Student: The surface for the binder to cover is mostly helical, with a short strand and some loops. It belongs to a DUF6932 family protein from Phascolarctobacterium succinatutens.

The target sequence is: MNLLFNEIGNLPPERYEMTFNEAKTFFVDAFPDSETRLENWNCFIEYVKNLITLGINDMQIWIDGSFVTDKINPNDIDCVLYISVKLLNSLNKQQRSILSNVLVPQKRETHELIKQAFHTDPYLLLDVKDCPEHLNYHEIVKMKEYWEGWWGHDRQGNAKGYIILSVKGGRRQ

The starting minibinder, 67 residues long, is: PFEYVLKFLQSLYQIANSSGNSSRSEAIRKVVKLLKKAKKKSSDDDDDDDDDDDFSFFFFIFFFRPR

Tutor: All structures and binding effects here are computed, not measured. Each round makes substitutions in the best binder so far, which we call the reference.

Student: Round 1 makes P1G at the binder's tip and F58I in helix 3. The starting design has no reliable pose, so their contacts are unknown. Any binding benefit?

Tutor: No predicted benefit, no harm. The variant has no reliable pose either, and the reference stays.

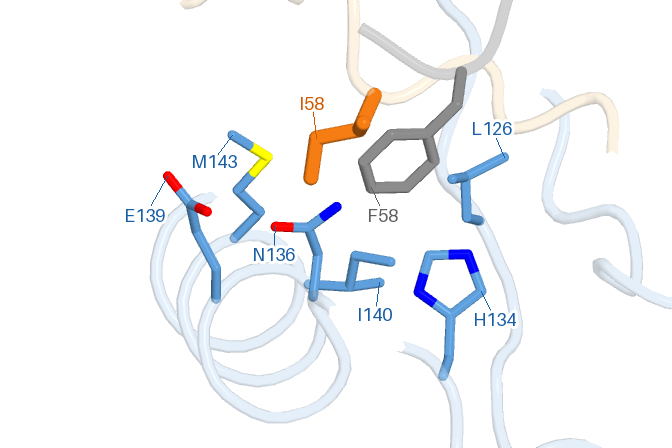
F58I near target L126, I140 and M143, with the old side chain gray, the new one orange and target residues blue. Dashes in these pictures mark polar contacts in a single prediction; the text follows the consensus of the predictions, so the two can differ.

Student: Round 2 changes two loop residues, also without known partners. Is binding preserved with D48W and R65Q?

Tutor: The prediction is essentially unchanged. Removing these charges leaves the placement uncertain, and neither substitution is kept.

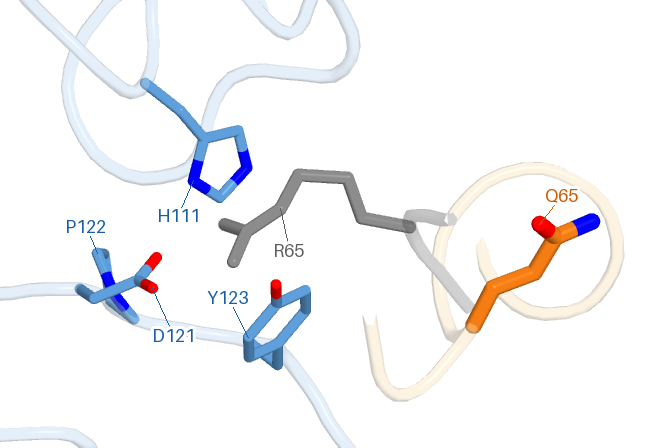
R65Q near target H111, D121 and Y123.

Student: Round 3 tries R65T and P66V in the binder's tail. Is it correct to say this variant outperforms the reference?

Tutor: Incorrect; predicted performance is on par. There is still no dependable interface to interpret.

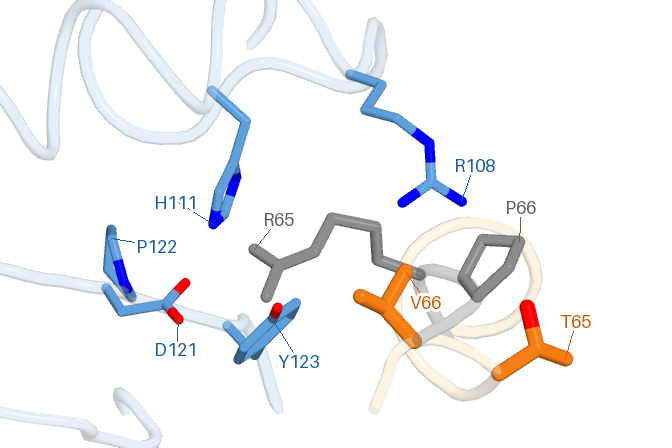
R65T and P66V near target R108, H111 and Y123.

Student: Round 4 puts an acid in helix 3, replacing a ring with no known partner. Any benefit from F57D?

Tutor: Neither benefit nor harm is predicted, and the pose remains unresolved.

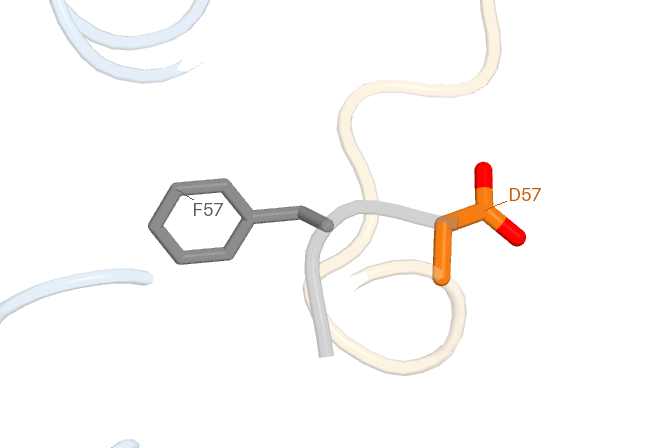
F57D, with the old binder laid onto the new pose and no target residue close enough to draw.

Student: Round 5 makes L35T in helix 2, where the leucine's contacts are likewise unknown. Is binding preserved?

Tutor: Preserved and greatly improved, by prediction. The binder now takes a defined pose, with T35 against target I98. Threonine is smaller and more polar but retains a methyl group, which may fit better beside isoleucine. That contact alone hardly explains so large a gain. L35T enters the reference.

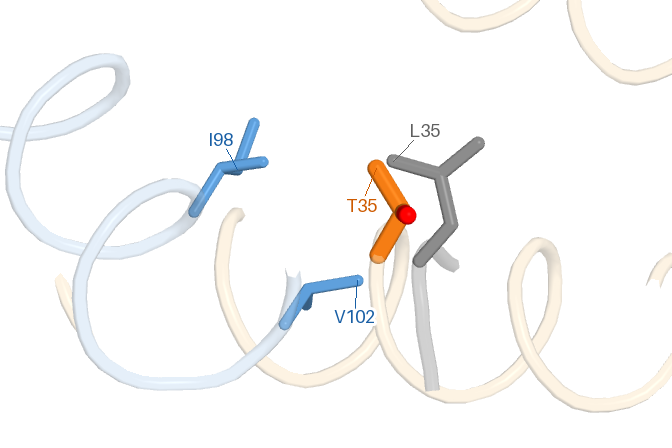
L35T near target I98 and V102.

Student: Round 6 makes A27S and I28Y in helix 2. Both old residues rest on target A117, and A27 also meets target Q116. Does this variant outperform the reference?

Tutor: No, it is predicted to underperform badly, and the defined pose is lost. Added polarity or bulk may disrupt a snug contact, though neither substitution can be blamed alone.

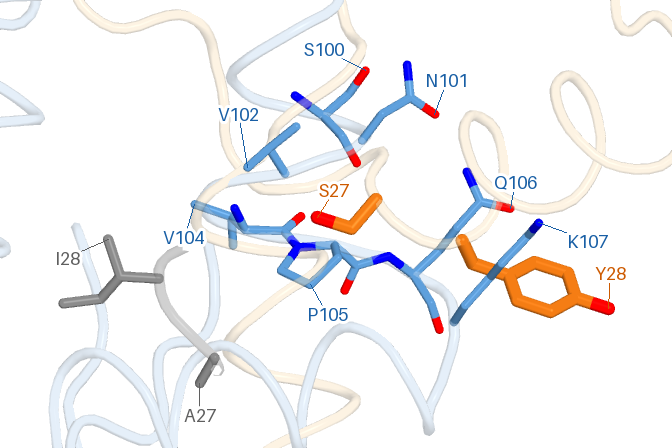
A27S and I28Y laid onto the earlier design's pose, with target V102, P105 and Q106.

Student: Round 7 is R24Q in helix 2. The arginine lies against target C43 and A117, forms a salt bridge with E46 and hydrogen-bonds to the A117 backbone. Any benefit?

Tutor: None. It's a large predicted liability, leaving no reliable pose. Glutamine is shorter and neutral, so the arginine's reach and charge probably help anchor the binder.

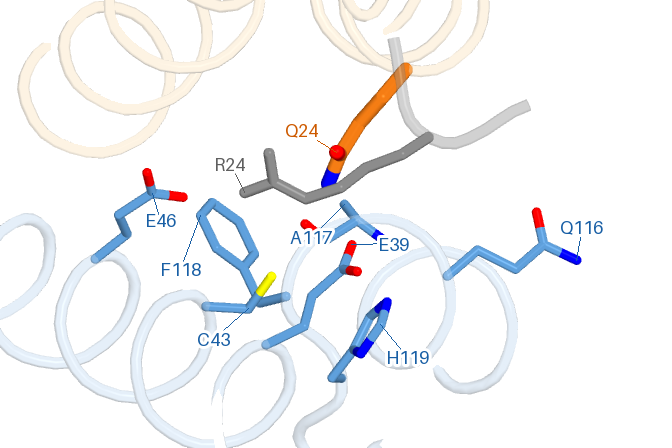
R24Q laid onto the earlier design's pose, near target C43, E46 and A117.

Student: Round 8 pairs K7L in helix 1 with F59M in helix 3. K7 grazes target T53, and F59 has no consistent partner. Is binding preserved?

Tutor: Yes, essentially preserved in the prediction. L7 also grazes T53 and M59 finds no partner, so both seem peripheral. Neither is kept.

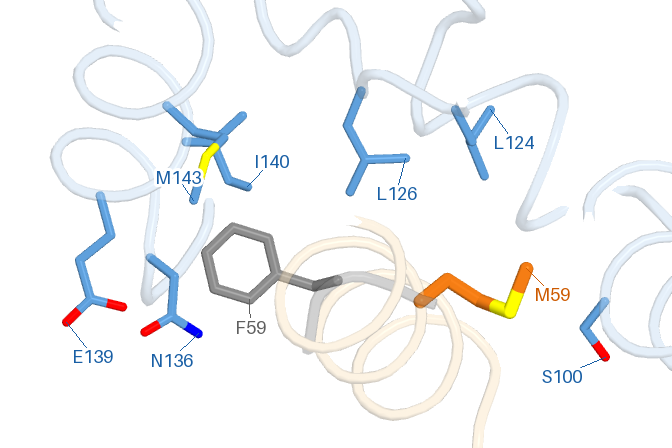
F59M near target L126, I140 and M143.

Student: Round 9 makes F8R in helix 1 and F62M in helix 3. F8 contacts target N50, L54, I98 and L103, while F62 holds nothing steadily. Is it correct to say this variant outperforms the reference?

Tutor: Correct; it is predicted to bind better, and both substitutions carry forward. R8 forms a salt bridge with target E46, hydrogen-bonds to T53 and lies along N50 and K49, despite the lysine's like charge. M62 meets target L126, I140 and M143. The pose shifts, bringing binder P1 onto target L54 and Q95 and binder F2 onto Q94, while binder Y4 loses contacts. The charge pairing, the nonpolar packing or both could be responsible.

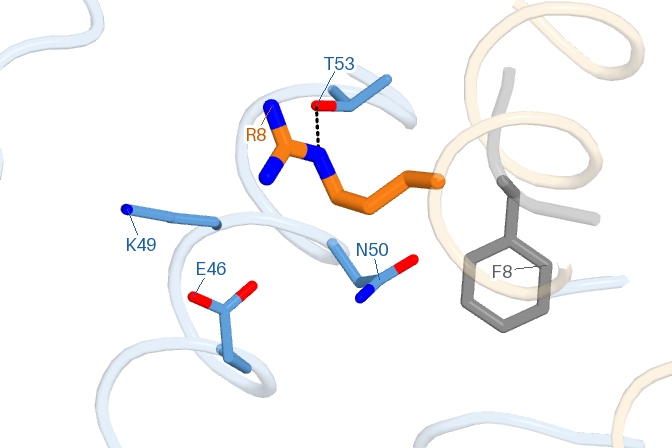
F8R near target E46, K49, N50 and T53, with the old binder laid onto the new pose.

Student: Binder F59 now touches target I140. Any benefit from F59S in round 10?

Tutor: No benefit, no harm, as computed. Serine loses that contact, which suggests it contributes little. The reference stands.

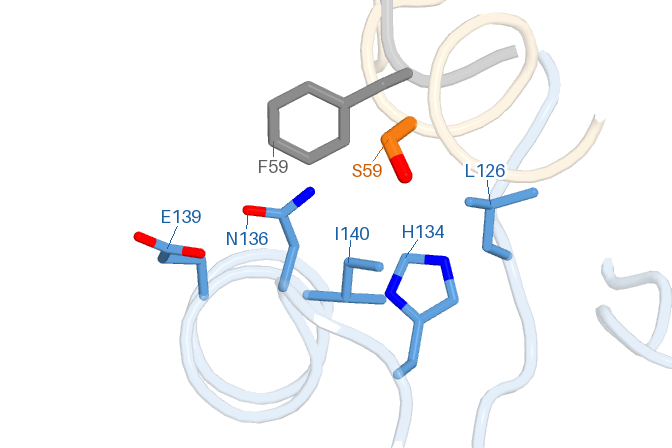
F59S near target L126, E139 and I140.

Student: Round 11 makes R24Y and S42W in helix 2. R24 touches target C43 and hydrogen-bonds to the A117 backbone, while S42 meets target K93 and Q94. Is binding preserved?

Tutor: No, predicted binding is sharply reduced. Y24 only brushes target Q116, while W42 keeps the serine's partners. Elsewhere, contacts form with target L113 and Q106, but others with Q94, T110 and F118 disappear. Round 7 makes losing arginine the likelier cause, although tryptophan may contribute.

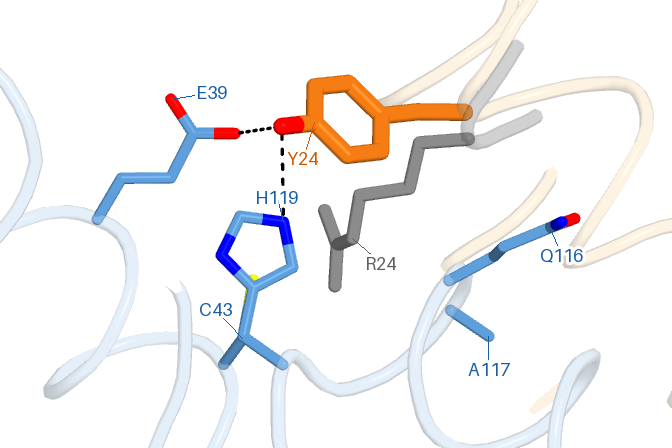
R24Y near target C43, Q116 and A117.

Student: Round 12 is F55D, at a loop residue touching target L135. Does it outperform the reference?

Tutor: No, modelled performance is on par, so it isn't kept. The pose shifts and D55 has no steady partner, suggesting the ring's contact is dispensable.

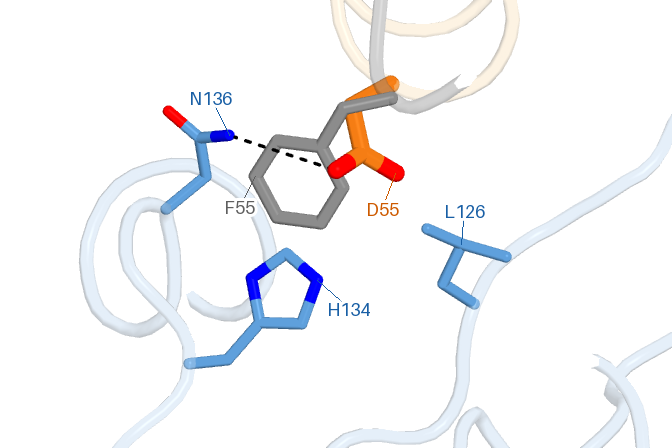
F55D near target L126, H134 and N136, with the old binder laid onto the new pose.

Student: Round 13 combines R24E with F60H. R24 still engages target C43 and A117, and F60 in helix 3 leans on target Q106. Any benefit?

Tutor: None. The pair is a severe predicted liability, with no dependable pose. Glutamate may be repelled by target E39 and E46, though the histidine's effect can't be separated out.

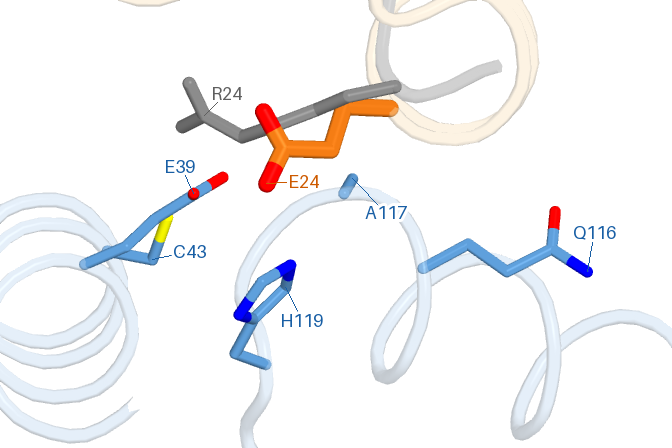
R24E laid onto the earlier design's pose, near target E39, C43 and A117.

Student: Round 14 makes L12Y in helix 1 and V31L in helix 2. L12 contacts target E46 and F118, while V31 only skims target V102, L113, I114 and A117. Is binding preserved?

Tutor: Preserved and improved in the prediction, so both are kept. Y12 retains the leucine's contacts and adds a hydrogen bond to the target's A117 backbone. L31 settles against target L113, I114 and F118. As the pose shifts, binder R24 trades its backbone bond for a salt bridge with target E39, binder A27 gains target L113, and binder K39 leaves target Q94. The longer side chains plausibly close gaps, but neither is tested alone.

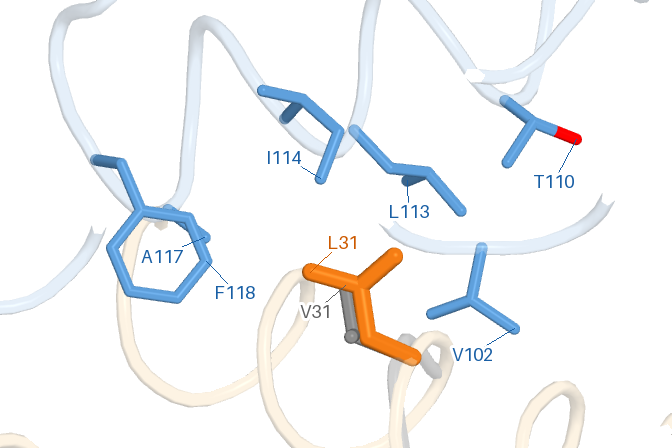
V31L near target L113, I114 and F118.

Student: Round 15 is S42D, where the serine rests on target K93 and Q94. Is it correct to say this outperforms the reference?

Tutor: Incorrect; predicted binding is on par, and serine stays. D42 hardly reaches K93, and in the shifted pose binder A38 loses target S97 and I98. Any charge attraction may be too weak to yield a net gain.

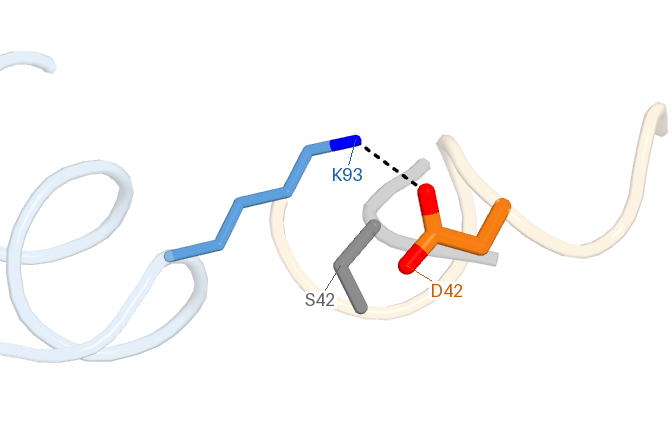
S42D near target K93, with the old binder laid onto the new pose.

Student: Round 16 repeats F55D, now that F55 has no lasting contact. Any benefit?

Tutor: No expected benefit, and no harm. The pose shifts, but D55 is also unengaged, which probably explains the tie. The reference is unchanged.

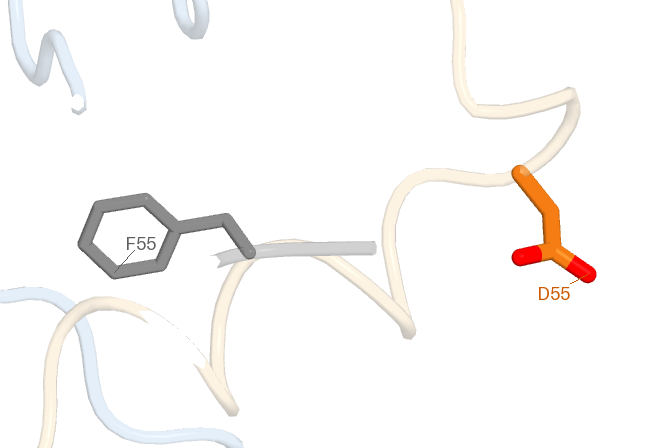
F55D, with the old binder laid onto the new pose and no target residue within drawing distance.

Student: Round 17 makes F60R in helix 3, where F60 now lacks a steady partner. Is binding preserved?

Tutor: Yes, essentially preserved, as modelled. R60 grazes target Q106, and a shifted pose brings binder F59 onto target E139 and I140 and binder I61 onto Q106. These contacts apparently add little, and F60R isn't kept.

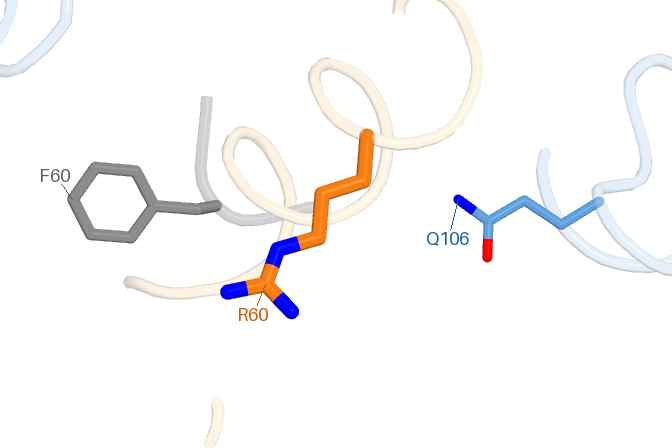
F60R near target Q106, with the old binder laid onto the new pose.

Student: Which design is best overall?

Tutor: The one from round 14, carrying F8R, L12Y, V31L, L35T and F62M. It is predicted to bind far better than the start, with a confidently modelled interface.

Its sequence is: PFEYVLKRLQSYYQIANSSGNSSRSEAIRKLVKLTKKAKKKSSDDDDDDDDDDDFSFFFFIMFFRPR

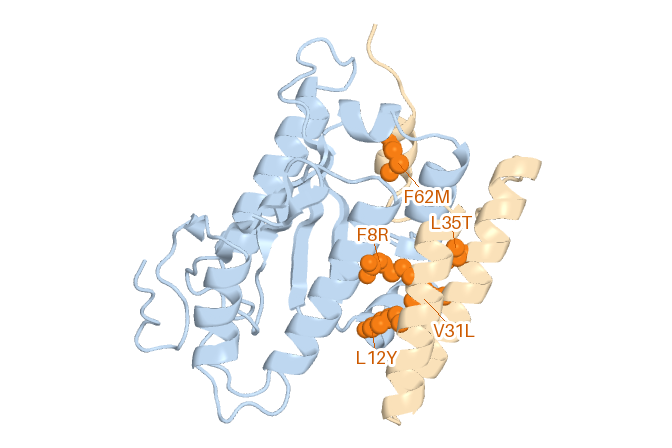
The final complex, with the target pale blue, the binder pale orange and side chains that differ from the start as orange spheres.

Student: So what does this target want from a binder?

Tutor: The predictions favor an interface carried by binder helices 1 and 2. Its nonpolar center places binder L9, A27, I28 and L31 over the patch formed by target L113, I114, A117 and F118. Against target I98, they favor the compact threonine over leucine at position 35, the only gain traced to a single substitution.

Beside that center, they favor long, positive side chains, with R24 facing target E39 and R8 facing target E46, plus Y12 reaching the target's A117 backbone. The support for R8, Y12 and L31 comes from paired substitutions. So does that for M62, which isn't among the final contacts.

They argue against replacing R24, since every variant lacking it fares far worse, and against adding polarity and bulk together at 27 and 28. Binder positions 7, 55, 59 and 60 appear tolerant, but the substitutions tried there bring no predicted gain.